Biochemist: The target is a Streptomyces SsgA family sporulation/cell division regulator.

Target sequence: MNPVIDQAVQVRLIATAPGPQAVPAVLHYQPADPLAVRMSFPPEISLDGSAVDWAFARELLDEGLRVPAGRGDVRVRPSGPDRTVMEFHADEGIAMVQLKTADVRRFLARSYEAVPAGAEPAYLGMERGLAELFGTA

Starting binder: MNFREWYAQLPDSDKEIVDLYLPHFREAAREFYKRHGIELTPDETADALYLWLKRRGFRVVRV

In silico complex, binder last:
């Protein structure tokens, strides 16, 4: 059984308000959804006051360490030699956070130990999902 | 709404997510047909992929 990975990281909000704000966030990876990673934030930083979980491609996060990546709600880019910026585009606005690139790289390395790049199809379970939908389990 | 219509009306962000899973979903649908003899209609394709993504927490629009 390949492990689920939860990695706490300290992120810095790139806020319009005065002063730096550092918050705890968690990066999540599970082999049962091998193409995706998730990032969760405490509810107090949400623009609508709810807990915020974002799902996006592992490949997007990985690419974003080298060049700006993503065209959608989650965008990732390098910011200097040792920082990574993530943008989260929601109806109420754009949230931007800064992470240590080393933390992201470590998370990705742990995720690739669990499910190597290219091995993801074996973990998807999509045929099982179709069987459940059509009642052929 | 069939798959082509559903995909065409998606925002770019939703298209990016659907594009990530679609090749794998199509392979799974081919294997499902081989095993069970069930061929998904275009509406069923859209519904099945949407539900699969929704269960994984993606915020993909379905009209």
């Amino acid at each position: 059984m390949n492990p689920v990975i939860d990695q706490a990281v300290q992120v810095r909000l790139i806020a319009t308000a005065p002063g730096p704000q550092a918050v705890p966030a968690v990066l999540h990876y599970q082999p049962a959804d091998p193409l995706a990673v998730r990032m969760s934030f405490p509810p107090e930083i949400s623009l609508d006051g709810s807990a915020v979980d974002w799902a996006f491609a592992r490949e997007l996060l990985d690419e974003g360490l080298r060049v700006p990546a993503g065209r959608g709600d989650v965008r990732v880019r390098p910011s200097g030699p040792d920082r990574t910026v993530m943008e989260f585009h929601a109806d109420e606005g754009i949230a931007m956070v800064q992470l240590k690139t080393a933390d992201v790289r470590r998370f990705l390395a742990r995720s690739y130990e669990a499910v190597p790049a290219g091995a993801e199809p074996a973990y998807l379970g999509m045929e099982r999902g179709l069987a459940e939908l059509f009642g052929t389990a | 709404m069939n798959f082509r219509e559903w995909y065409a009306q998606l925002p770019d962000s939703d298209k990016e997510i659907v594009d990530l899973y679609l090749p794998h979903f199509r392979e799974a649908a081919r294997e499902f047909y081989k095993r069970h003899g069930i061929e998904l209609t275009p509406d069923e394709t859209a519904d099945a992929l949407y539900l699969w993504l929704k269960r994984r927490g993606f915020r993909v629009v379905r009209v």

All structures and outcomes here are predictions, with no measurements behind them.

Assume binder Phe25, which rests on target Met126 and Leu130, goes to Tyr, and His36, which grazes target Thr136, to Leu. Is binding predicted to drop?

Structural biologist: Yes, it is, so the starting binder remains the incumbent, our best design so far. The variant has no reliable pose from which to read a cause.

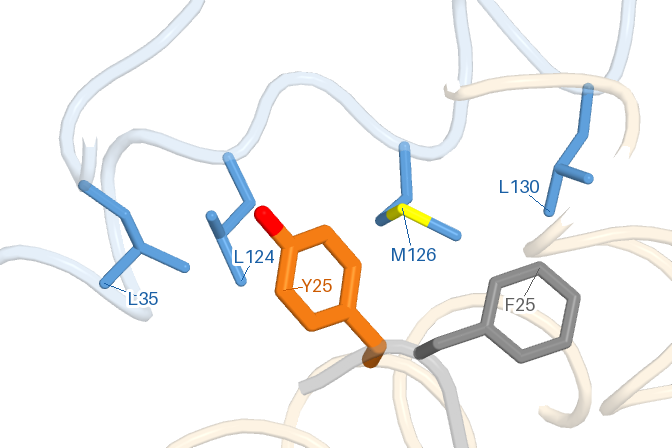
Phe25 to Tyr near target Met126 and Leu130, with the old side chain gray, the new one orange and target residues blue. Throughout, dashed lines are the polar contacts of just the one model drawn; the text follows the consensus of the predictions, so the two can differ.

Biochemist: Binder Tyr21 hydrogen-bonds to target Asp33 and lies against Leu35, Leu124 and Met126, while binder Val63 has no lasting contact. Tell me what Tyr21 to Met with Val63 to Phe does to affinity.

Structural biologist: It raises predicted affinity greatly, and both changes carry forward. Met21 keeps target Leu35 and Met126, Phe63 reaches target Asp53, and binder Ser13 gains hydrogen bonds. Flexible methionine may suit that nonpolar patch, but either change could be responsible.

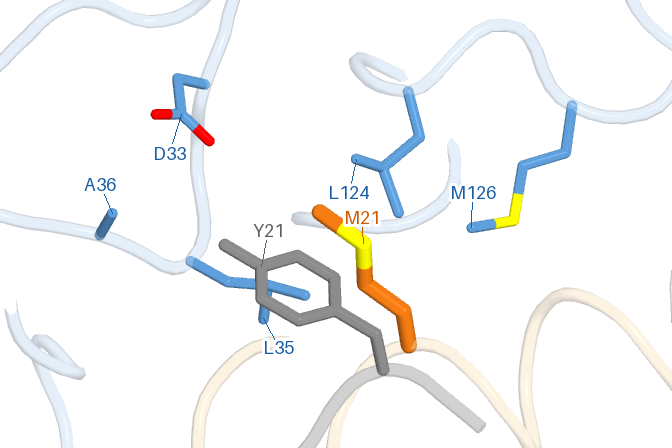
Tyr21 to Met among target Asp33, Leu35, Leu124 and Met126.

Biochemist: Binder Ser13 hydrogen-bonds to target Ala55 and Asp73, and binder Arg59 brushes target Arg38. If the incumbent acquires Ser13 to Asp and Arg59 to Tyr, which way does binding move?

Structural biologist: Probably nowhere; the prediction is about flat, so neither is kept. Asp13 hydrogen-bonds to the backbone of target Asp73 and Val74, perhaps offset by repulsion from Asp73's side chain. Tyr59 makes little contact.

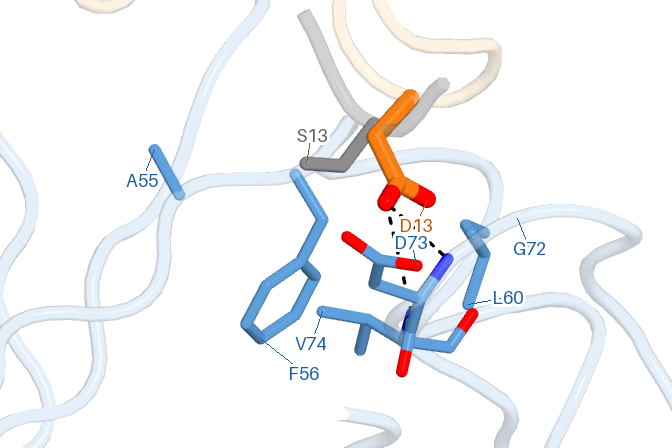
Ser13 to Asp beside target Ala55, Asp73 and Val74.

Biochemist: Binder Ile17 sits against target Phe56 and Ala57. How would Ile17 to Phe change the interaction?

Structural biologist: It is predicted to weaken it. Phe17 meets target Ala36 and Ala57, while binder Ser13 loses hydrogen bonds. The larger ring may nudge this end of the second helix out of place.

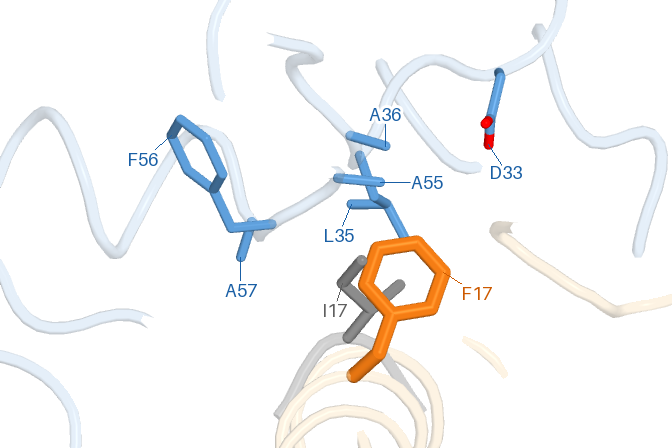
Ile17 to Phe near target Ala36, Phe56 and Ala57.

Biochemist: Assume Ile17 to Phe comes with Asp12 to Glu, where the binder touches target Gly72. Is binding predicted to drop?

Structural biologist: No, it's predicted to stay about level, and the incumbent stands. Phe17 contacts target Leu35, Ala36 and Ala57, and binder Ser13 again loses hydrogen bonds. The longer Glu12 forms a salt bridge with target Arg71, which may compensate.

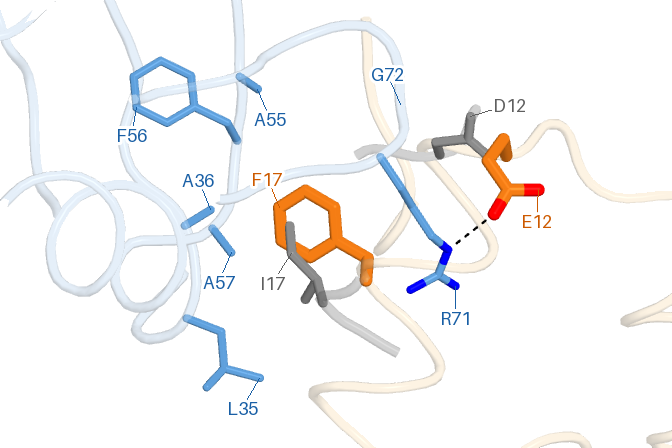
Ile17 to Phe and Asp12 to Glu, with target Leu35, Ala36, Ala57 and Arg71.

Biochemist: Tell me what Asp12 to His, beside target Gly72, does together with Arg62 to Tyr, where the arginine skims target Asp53.

Structural biologist: The pair leaves computed affinity essentially unchanged and isn't kept. His12 still touches target Gly72, and Tyr62 only grazes target Gln30, so neither seems to add much.

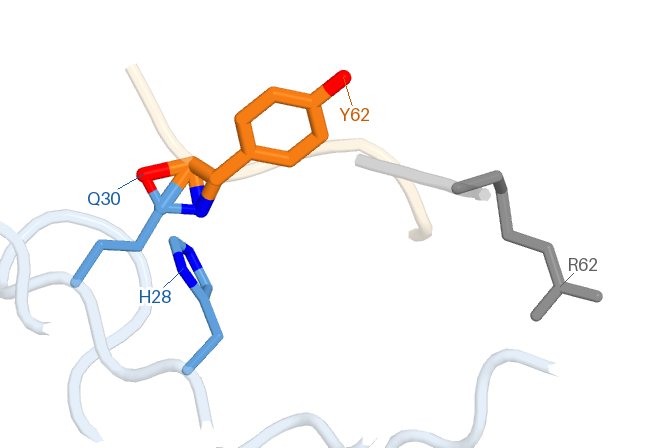
Arg62 to Tyr near target His28 and Gln30, with the old binder laid onto the new pose.

Biochemist: Binder His24 lies on target Pro121 and Met126, and binder Arg55 on target Leu133. With His24 to Phe and Arg55 to Glu, where does binding go?

Structural biologist: Sharply downward, by the prediction. No dependable pose emerges, so I can't tell whether losing histidine's polarity or reversing the charge matters more.

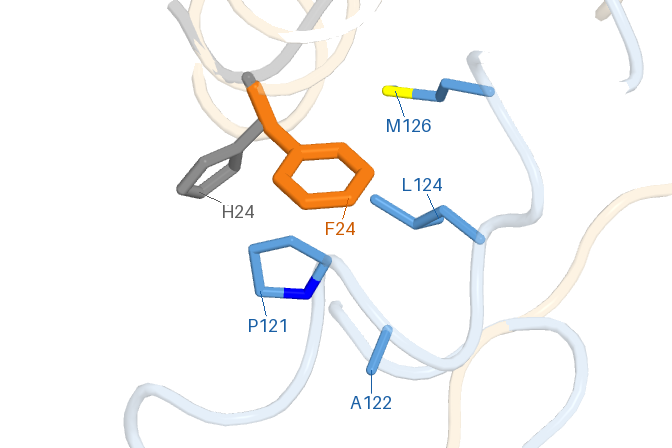
His24 to Phe near target Pro121 and Met126, with the variant laid onto the incumbent's pose.

Biochemist: How would Phe25 to Tyr, against target Met126 and Leu130, change the interaction if paired with Arg59 to Lys, at the edge of target Arg38?

Structural biologist: It would greatly weaken the modelled interaction. Both new residues keep those contacts, which leaves the drop unexplained. One possibility is the cost of placing tyrosine's hydroxyl among nonpolar side chains.

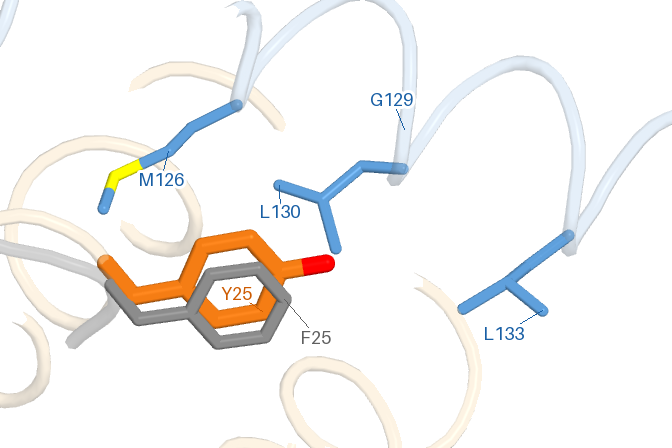
Phe25 to Tyr beside target Met126, Gly129, Leu130 and Leu133.

Biochemist: Binder Val61 only brushes target Arg38 and Asp53. Assume Val61 to Ser is introduced. Is binding predicted to drop?

Structural biologist: No, it's predicted to rise, and Ser61 joins the incumbent. It rests on target Asp53 and forms a backbone-to-backbone hydrogen bond with target Trp54. A smaller, polar side chain may let the binder's tail settle along that strand.

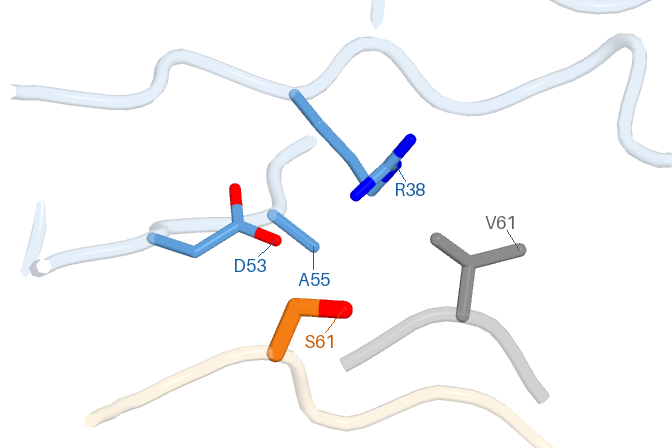
Val61 to Ser near target Arg38, Asp53 and Ala55, with the old binder laid onto the new pose.

Biochemist: Binder Arg35 forms a salt bridge with target Glu127. Tell me what Arg35 to Tyr does to affinity.

Structural biologist: It lowers predicted affinity. Tyr35 finds no stable partner on the target, so the lost charge pair is the likely cause.

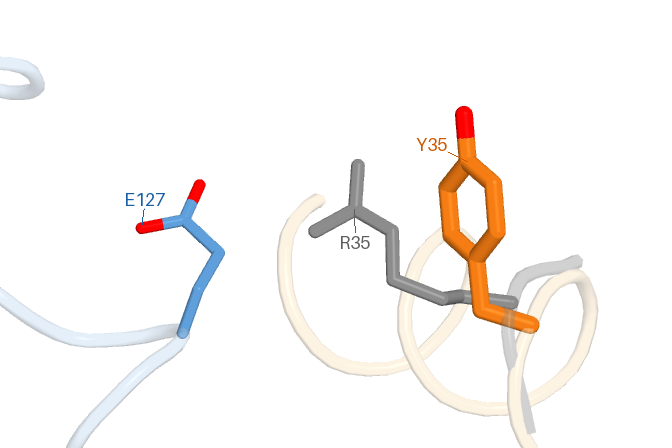
Arg35 to Tyr with target Glu127.

Biochemist: Binder Phe32 covers target Leu130, Ala131 and Phe134. If the incumbent acquires Phe32 to Arg, plus Phe25 to Tyr over target Met126 and Leu130, which way does binding move?

Structural biologist: Far downward, the prediction says. The variant can't be placed reliably, though both changes bring polar groups to a hydrophobic face, which is plausibly costly.

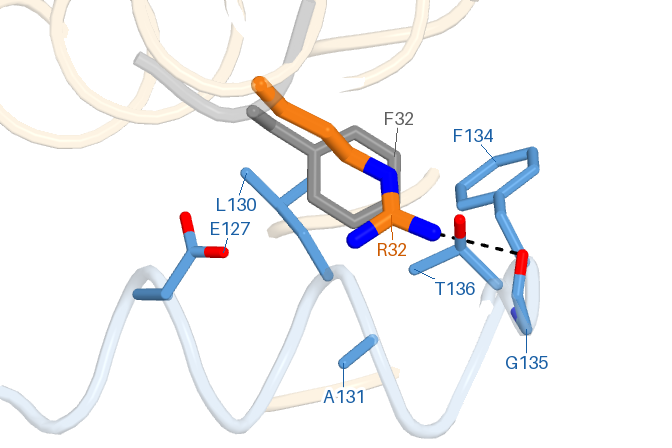
Phe32 to Arg near target Leu130, Ala131 and Phe134.

Biochemist: Binder Ile17 contacts target Phe56 and Ala57, and binder Leu40 leans on target Phe134. How would Ile17 to Phe with Leu40 to Pro change the interaction?

Structural biologist: It is expected to weaken it severely. There is no trustworthy pose. Phe17 is already unfavorable alone, and proline might add to that by constraining the loop between the binder's second and third helices.

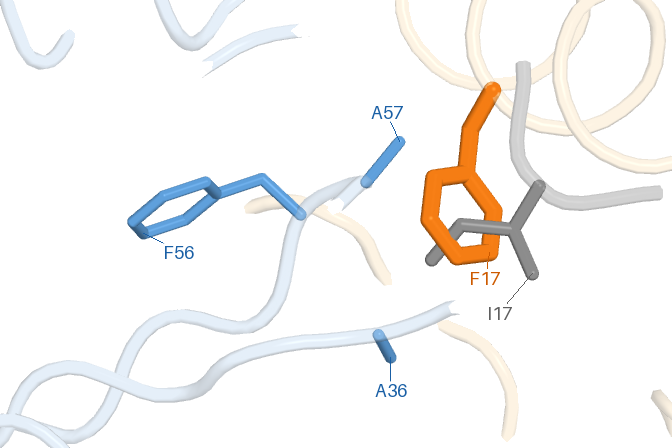
Ile17 to Phe beside target Ala36, Phe56 and Ala57.

Biochemist: Binder Arg55, in the third helix, lies against target Leu133. Assume Arg55 to Lys. Is binding predicted to drop?

Structural biologist: No, it's predicted to hold roughly level, and Arg55 stays. Lys55 merely skims target Glu132, suggesting that the arginine's contact is dispensable.

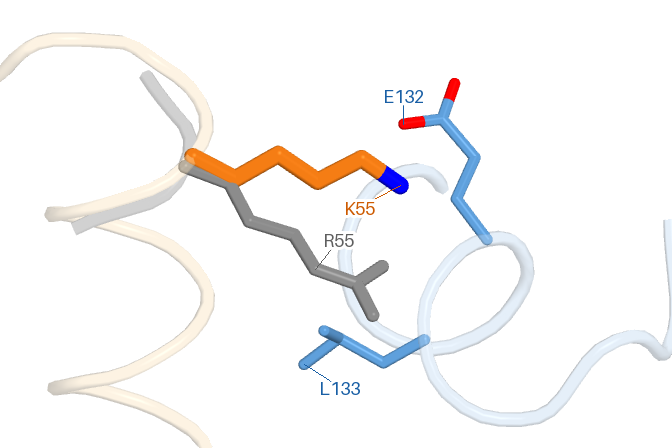
Arg55 to Lys near target Glu132 and Leu133.

Biochemist: Binder Ala48 just reaches target Leu130 and Leu133. Binder Arg62 now pairs backbones with target Asp53 and rests on Trp54. Tell me what Ala48 to Phe with Arg62 to Tyr does.

Structural biologist: It lowers modelled affinity steeply. Phe48 meets target Leu133 and Phe134, but binder His24 loses target Met126, and Tyr62 loses the backbone pairing. Crowding, a loosened tail or both could be responsible.

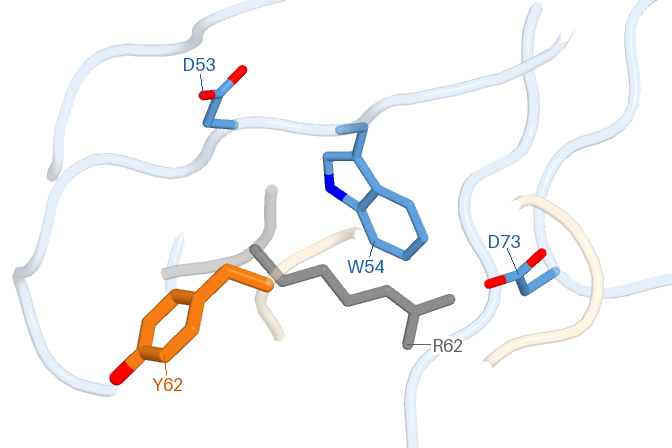
Arg62 to Tyr near target Asp53, Trp54 and Asp73.

Biochemist: Suppose the incumbent takes Arg35 to Met, at the salt bridge with target Glu127, and Leu40 to Ile, against target Phe134. Where does binding go?

Structural biologist: A long way down, according to the prediction. Ile40 keeps target Phe134, while neutral Met35 hardly reaches target Glu127. The missing salt bridge is again a likely factor, though isoleucine's shape could contribute.

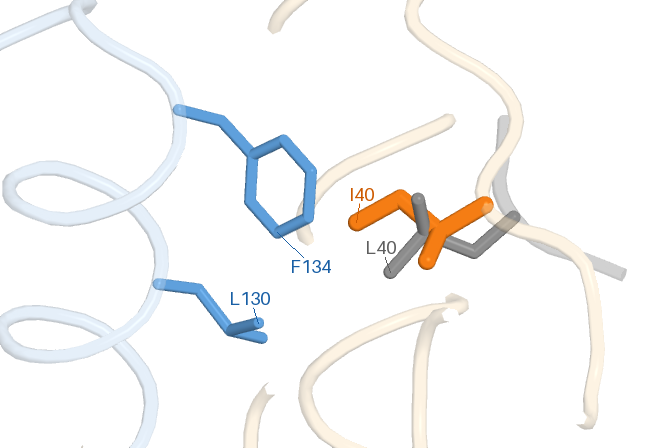
Leu40 to Ile beside target Leu130 and Phe134.

Biochemist: How would Phe32 to Asp alone change the interaction, given that ring's place on target Leu130, Ala131 and Phe134?

Structural biologist: It would weaken predicted binding drastically. The pose is uncertain, but a small carboxylate is presumably a poor substitute for a ring covering nonpolar surface.

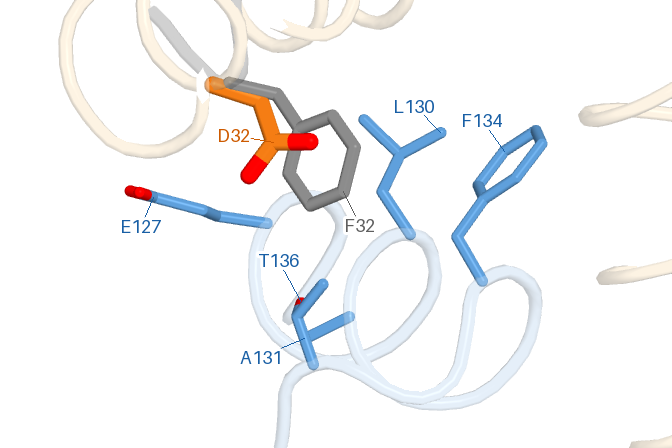
Phe32 to Asp near target Leu130, Ala131 and Phe134, with the variant laid onto the incumbent's pose.

Biochemist: Assume Phe32 to Arg on that same patch, with Arg59 to Asn. Binder Arg59 currently forms a salt bridge with target Asp33 and sits near target Arg38. Is binding predicted to drop?

Structural biologist: Yes, it's predicted to drop a great deal. Arg32 only skims the patch, and Asn59 loses the salt bridge. That fits a need for hydrophobic packing at binder position 32, although the two effects can't be separated.

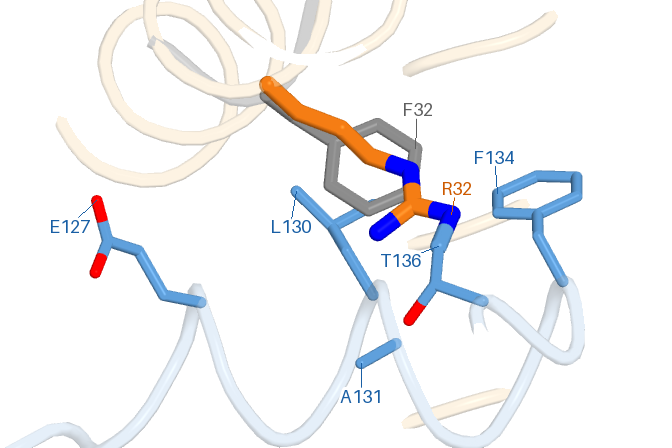
Phe32 to Arg with target Leu130, Ala131, Phe134 and Thr136.

Biochemist: Binder Phe25 rests on target Met126 and Leu130, while binder Phe58 has no consistent contact. Tell me what Phe25 to Met with Phe58 to Trp does to affinity.

Structural biologist: It raises computed affinity greatly, and both enter the incumbent. Met25 keeps the same partners, and Trp58 lies against target Asp33 and hydrogen-bonds to it. The indole offers a donor that phenylalanine lacks, and methionine may fit more easily, but neither can take sole credit.

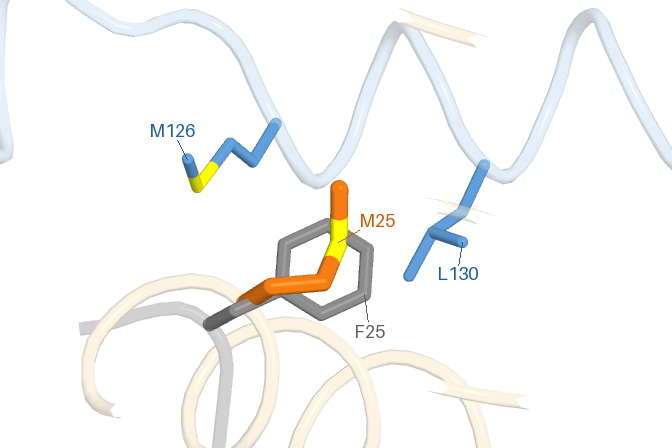
Phe25 to Met against target Met126 and Leu130.

Biochemist: Binder Asp12 now touches target Gly72 and the like-charged Asp73, and binder Trp52 covers target Leu124, Met126 and Gly129. With Asp12 to Glu and Trp52 to Phe, which way does binding move?

Structural biologist: Probably nowhere; predicted binding stays about flat, and the incumbent holds. Glu12 avoids the close charge contact, and Phe52 trades target Leu124 for Gly125, while binder His24 loses target Met126. Small gains and losses may cancel.

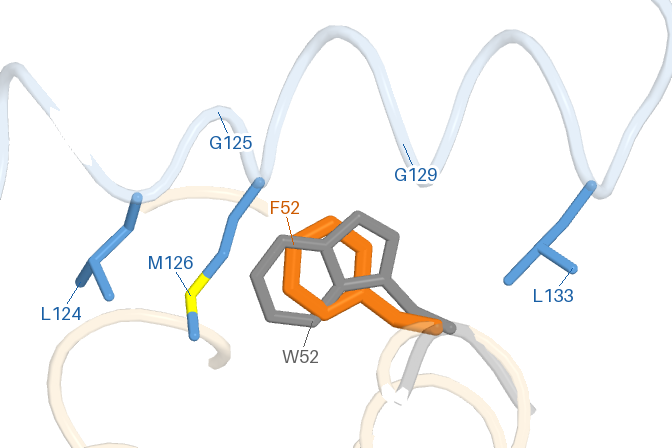
Trp52 to Phe near target Leu124, Gly125, Met126 and Gly129.

Biochemist: Which design ranks best overall?

Structural biologist: The one carrying Tyr21 to Met, Phe25 to Met, Phe58 to Trp, Val61 to Ser and Val63 to Phe, which is predicted to bind far better than the start.

Its sequence: MNFREWYAQLPDSDKEIVDLMLPHMREAAREFYKRHGIELTPDETADALYLWLKRRGWRVSRF

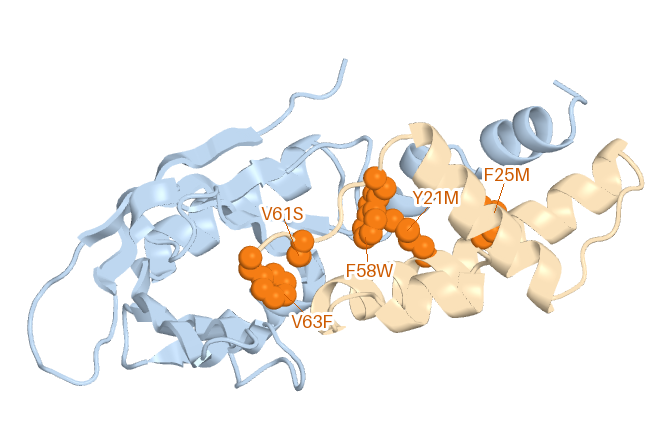
The whole final complex, with the target pale blue, the binder pale orange and side chains that differ from the start as orange spheres.

Biochemist: What does this target want from a binder?

Structural biologist: The predictions favor nonpolar side chains along target Met126, Leu130 and Phe134, supplied by binder Met21, Met25, Phe32 and Leu40, with binder Arg35 alongside to pair with target Glu127. Near target Phe56, they favor a small hydrogen-bonding residue at binder position 13 and isoleucine at 17. In the tail, they favor Ser61 and backbone pairing with the target strand at Asp53 and Trp54. Binder Trp58 meets target Asp33, and binder Phe63 ends up on target Trp54 and Ala90, though these two, like the methionines, are supported only by paired changes.

Binder position 12 appears tolerant, and 55 accepts lysine. The predictions argue against a charge at 32, removing the charge at 35 and introducing Phe17 on its own. Tyrosine at 25 is also suspect, since every variant carrying it ranks lower, though it always comes with another change.